# Reshaping a nanobody against 3-oxoacyl-[acyl-carrier protein] reductase

The target is 3-oxoacyl-[acyl-carrier protein] reductase, an enzyme of fatty acid synthesis. The site combines loops, which offer backbone groups for hydrogen bonding, with helices bearing both polar and hydrophobic side chains.

Target sequence: MNTIDLNGKTAVVTGGAQGIGFAVAQRFIASGARVAIWDLDAARGADAVASLGEQAHFVRVDQADLGSVEAAAQATRDALGHVDILVANAGIAGSNGPTVDYDPAEFRKVIDVNLIGVFHVCRTLLPDMIAQGYGRVINVASIAGKEGNPNACAYSASKAGVIALTKTLGKETAALDIAVNCITPAAARTRIFEQMSQTHIDYMLSKIPRGRFLEVEEAANMVAWLASAENSFTTGAVFDLSGGRATY

Starting binder, a 123-residue nanobody: EVQLVESGGGVVQPGGSLRLSCAASGFKIKYYFMYWYRQAAGIERELIASITDEGKTDYVDSVKGRFTISRDNSENTMYLQMNSLRAEDTGLYYCTASSANNPDSYDRSYRYWGQGTLVTVSS

All structures and outcomes here are computed predictions that no measurement has confirmed. Numbering is sequential along each chain, without an antibody scheme. Each round makes substitutions in the incumbent, the best design so far.

## CDR3 and the surrounding loops and helices

Round 1 makes Y106→G in CDR3, removing a ring that rests against the target's F193, M196 and M204. Predicted binding is essentially unchanged, and the starting design stays. Glycine only grazes target T190 and I192, so the ring's packing seems to offer little net benefit.

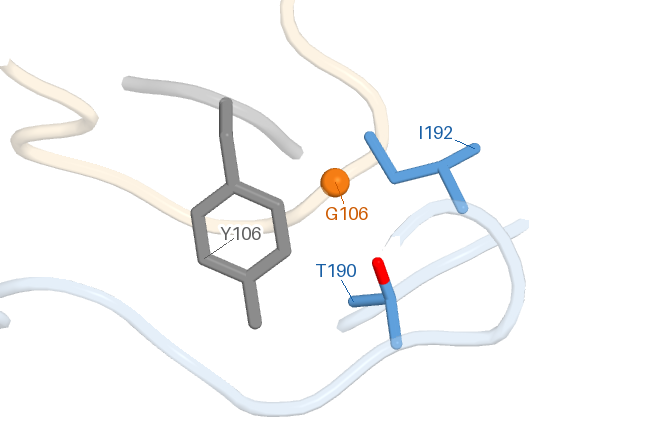
Y106→G near target T190 and I192, with the old binder laid onto the new pose, the old residue in gray, the new in orange and the target's in blue. Throughout, dashed lines are the polar contacts of just the one model drawn; a bond that most other predictions lack is treated as absent in the text.

Round 2 tries D107→E, lengthening an acid that brushes target I20 and T190. The variant is a comparable predicted binder and is set aside. Glutamate only skims target Q18 and I20, apparently finding no partner with its extra reach.

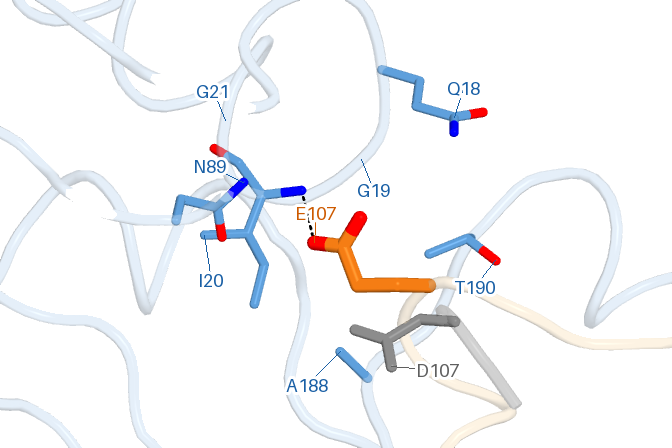
D107→E with target residues including Q18, I20 and T190.

Round 3 pairs S98→T with Y110→F. The serine lies at the edge of target H200, while the tyrosine covers target A93, G94 and S95. Predicted binding holds level, and neither is kept. Threonine remains marginal, and in a shifted pose phenylalanine meets target I192, Q195 and M196, perhaps trading one patch for an equivalent one.

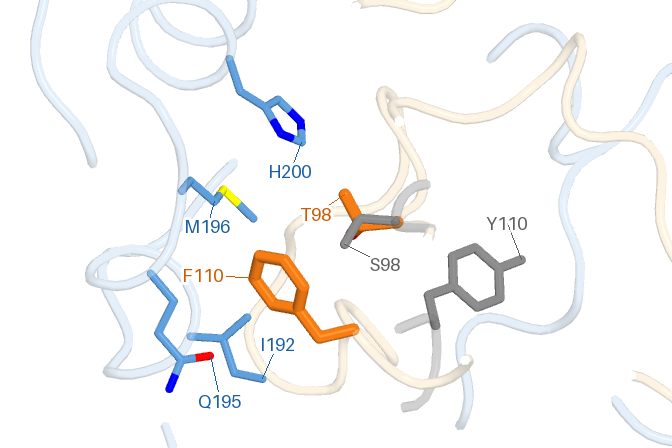
S98→T and Y110→F with target I192, Q195, M196 and H200, the old binder laid onto the new pose.

Round 4 makes N101→D, at a binder residue that hydrogen-bonds to target Y203. Predicted binding is improved, and the variant becomes the incumbent. Aspartate keeps that bond, packs against the same ring and forms a salt bridge with target K207. Adding a complementary charge without adding bulk is the likely benefit, although the pose also shifts, letting binder Y35 and D58 bond to the backbone of target S197 and T199, respectively.

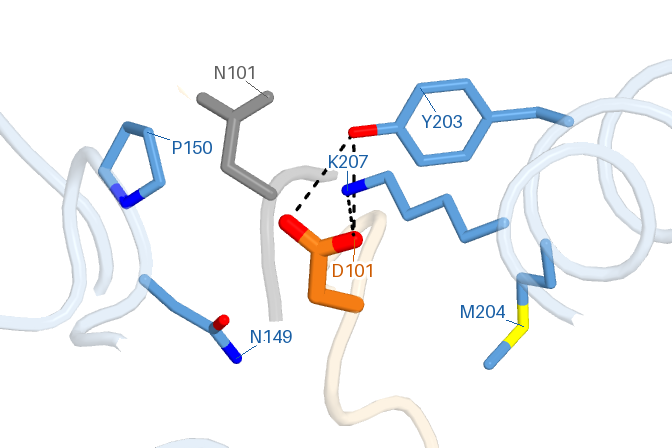
N101→D with target Y203, M204 and K207, the old binder laid onto the new pose.

Round 5 tests Y106→F. In the incumbent's pose, this tyrosine hydrogen-bonds to target N89 and leans on target G91. The result is a poorer predicted binder, so tyrosine stays. The pose shifts, and phenylalanine settles among target A187, I192, F193, M196 and M204, while binder P103 loses both methionines. Since glycine is tolerated in round 1, the trouble may be a hydrophobic ring rearranging the loop, more than the missing hydroxyl bond.

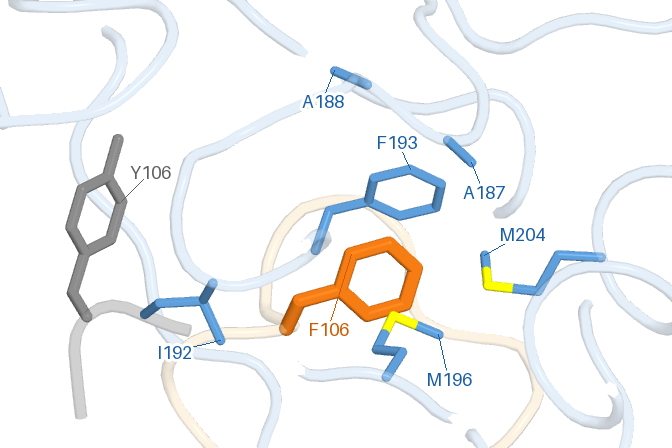
Y106→F with target I192, F193, M196 and M204, the old binder laid onto the new pose.

## CDR1 and its target contacts

Round 6 combines K28→Q and F33→L. The lysine lightly contacts the target's own D101, and the phenylalanine lies against target H200 and Y203. Predicted binding is sharply reduced, and both substitutions are dropped. The variant cannot be placed reliably on the target. Losing a flat aromatic face against two rings is a plausible cause, but the two changes cannot be separated.

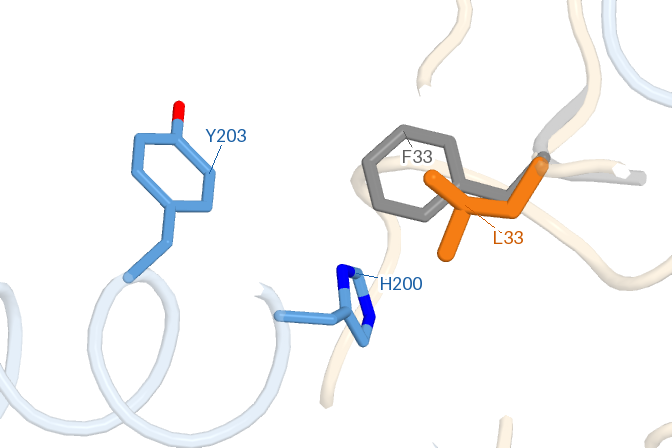
F33→L with target H200 and Y203.

Round 7 makes Y31→Q. This tyrosine spreads over target N96, G97 and P98 and hydrogen-bonds to target D101, while its backbone bonds to target N96. The variant is a far poorer predicted binder and is discarded. No dependable pose emerges, so its contacts are unknown. Glutamine can hydrogen-bond, but probably cannot replace the broad ring covering this loop.

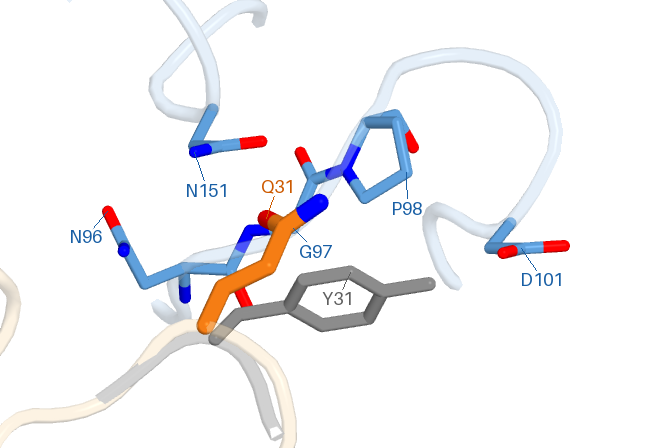
Y31→Q with target N96, G97, P98 and D101, the variant laid onto the earlier design's pose.

## Along the CDR3 loop

Round 8 introduces A100→P, where alanine touches target Y203 and bonds through its backbone to target H200. This gives a better predicted binder, and proline is carried forward. The contacts stay the same and do not explain the gain. Proline restricts backbone rotation, so it may hold the loop in a suitable shape.

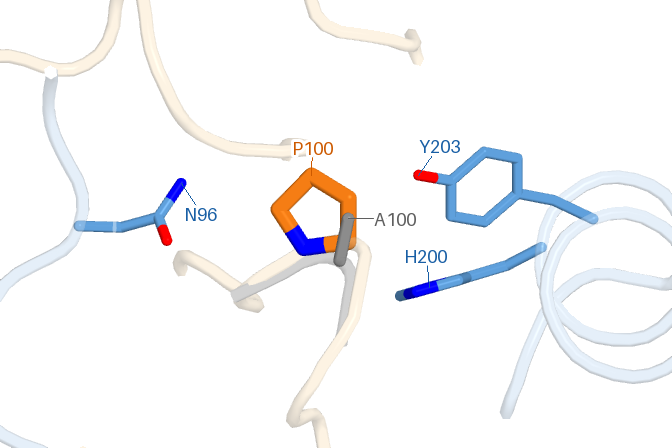
A100→P with target N96, H200 and Y203.

Round 9 applies D107→E to this incumbent, whose aspartate just reaches target Q18. Predicted binding is about the same, and aspartate remains. Glutamate meets target G91 and bonds to the backbone of target I92, gains that may be offset by the cost of ordering a longer side chain.

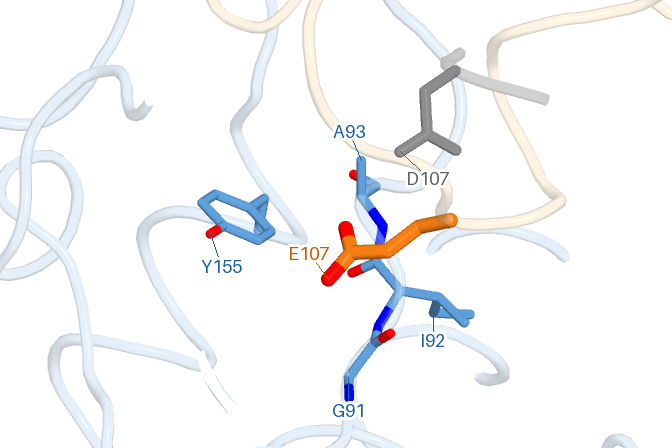
D107→E with target G91, I92, A93 and Y155, the old binder laid onto the new pose.

Round 10 joins S98→I and N102→I. Both old residues make only glancing contacts, serine with target H200 and asparagine with target N149, A152 and Y155. Predicted binding is improved, and both substitutions enter the incumbent. Binder I98 presses against target H200, and binder I102 nestles among target I192, M196 and M204. Binder P103 moves from those methionines to target A93 and Y155, and binder S109 gains a bond to the backbone of target G94. Better hydrophobic burial probably helps, though neither isoleucine can be credited alone.

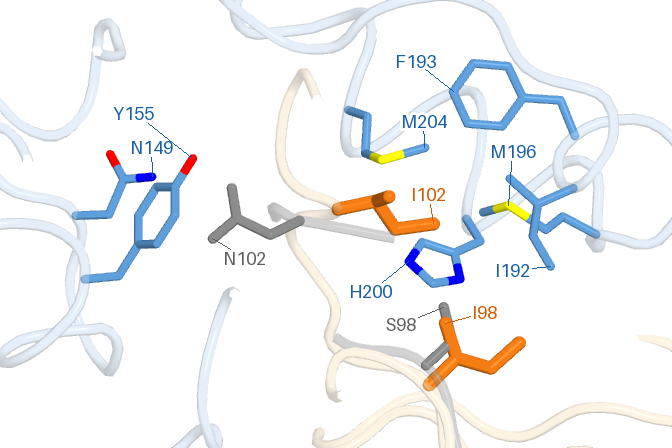
S98→I and N102→I with target I192, M196, H200 and M204.

## CDR2 and the C-terminal side of CDR3

Round 11 makes D58→E in CDR2, together with D107→E and S109→G. Binder D58 touches target S197 and hydrogen-bonds to target T199. Binder D107 and S109 lie along target I92, A93 and G94, bonding to that loop's backbone. Predicted binding is effectively unchanged, and the incumbent stands. Binder E58 retains target T199 and reaches the backbone of target Q198, while binder G109 has little contact. A new backbone bond between binder R108 and target A93 may help balance the lost bonds and the approach of binder E107 to the like-charged target D39.

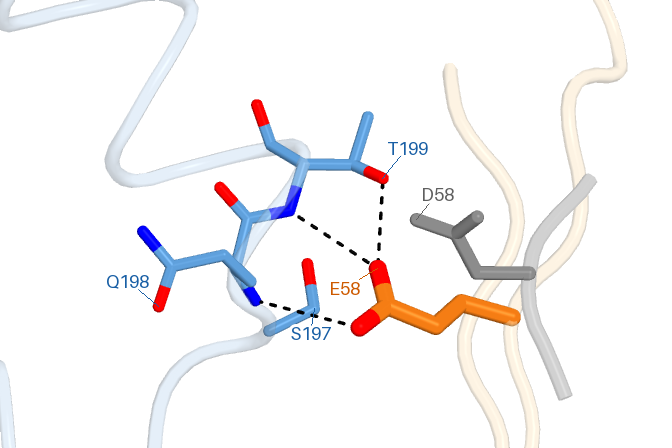
D58→E with target S197, Q198 and T199.

Round 12 couples D58→E, at the same contact with target S197 and T199, to Y106→G, whose ring now rests on target Q18. The variant is a similar predicted binder and is not adopted. Glutamate preserves the bonds to target T199, glycine finds no lasting partner, and binder S50 loses its bond to target S197. Either acid appears adequate at position 58.

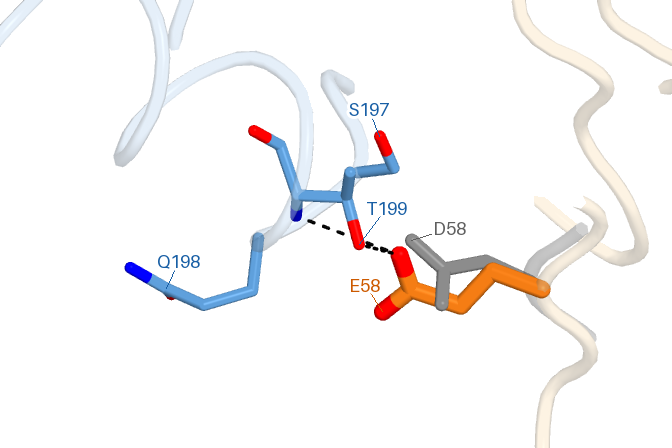
D58→E beside target S197, Q198 and T199.

Round 13 takes D107→E alone, with aspartate now touching target I92 and bonding to the backbone of target A93. Predicted binding shows no clear change, so aspartate stays. Glutamate bonds to target Y155 and the backbone of target I92, and binder R108 gains a salt bridge with target D39. The contacts do not explain why these additions bring no benefit.

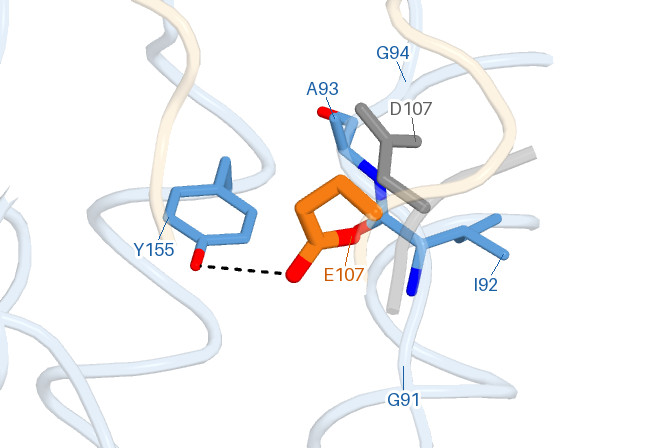
D107→E with target I92, A93 and Y155.

Round 14 combines D104→P, Y106→G and S109→G. The aspartate bonds to target Y155 and touches target P185, the tyrosine rests on target Q18, and the serine bonds to the backbone of target A93 and G94. Predicted binding is improved, and all three are retained. Proline fits against target P185 and A186, the glycines make only faint contact, and binder R108 gains a backbone-to-backbone bond with target A93. Proline may stiffen one segment while the glycines let the next turn closer to the target. The gain belongs to the combination, as each glycine also appears in earlier variants with unchanged predicted binding.

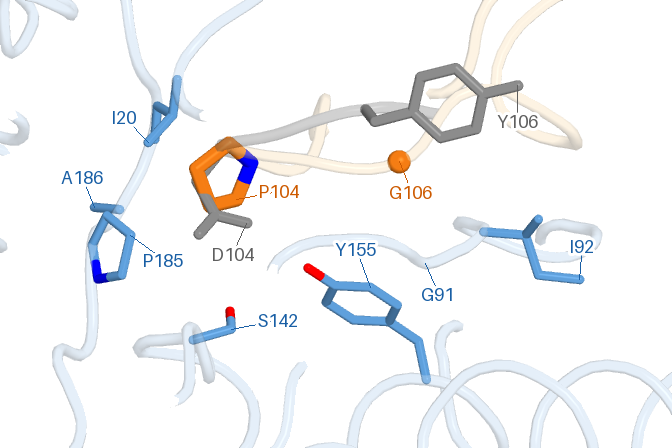
D104→P and Y106→G with target G91, I92, Y155, P185 and A186.

Round 15 tries R111→I, where arginine lies against target I192. Predicted binding is much the same, and arginine is kept. Isoleucine touches the same residue, suggesting that this contact needs nonpolar surface more than charge.

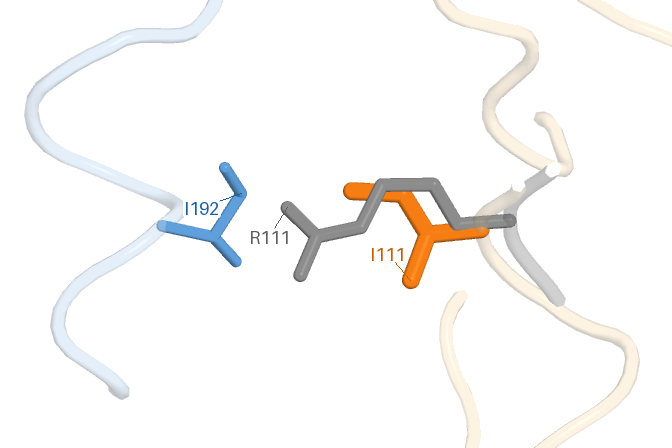
R111→I with target I192.

## The interface as a whole

The best design is the incumbent from round 14, a far better predicted binder than the start, with a confidently modelled interface. It carries S98→I, A100→P, N101→D, N102→I, D104→P, Y106→G and S109→G, all in CDR3.

Final sequence: EVQLVESGGGVVQPGGSLRLSCAASGFKIKYYFMYWYRQAAGIERELIASITDEGKTDYVDSVKGRFTISRDNSENTMYLQMNSLRAEDTGLYYCTAISPDIPPSGDRGYRYWGQGTLVTVSS

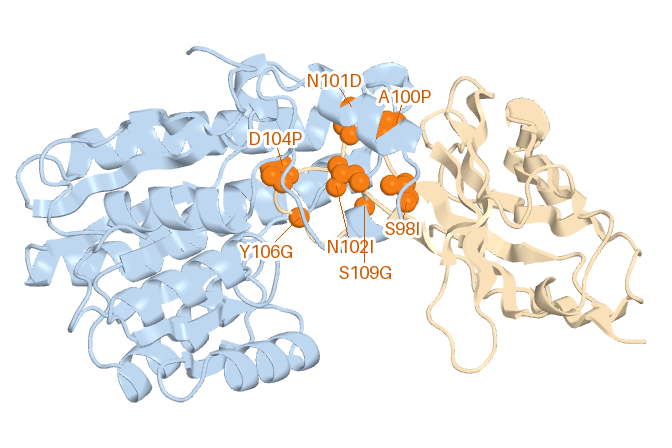
The whole final complex, with the target pale blue, the binder pale orange and the side chains that differ from the start as orange spheres.

The predictions favor aromatic residues in CDR1: Y31 over target G97 and P98 and, less certainly, F33 against target H200 and Y203. Binder Y35, S50 and an acid at 58 supply hydrogen bonds around target S197 and T199, although the first two are never varied.

In CDR3, they favor a small acid at 101 facing target K207, and hydrophobic side chains at 98 and 102, tested together, against target H200, M196 and M204. Proline suits position 100, and suits 104 in company with glycines at 106 and 109.

They argue against glutamine at binder position 31, the K28→Q and F33→L pair, and phenylalanine at 106 in the setting tested. Lengthening the binder's acids at 58 or 107 brings no predicted advantage, even when it creates new contacts.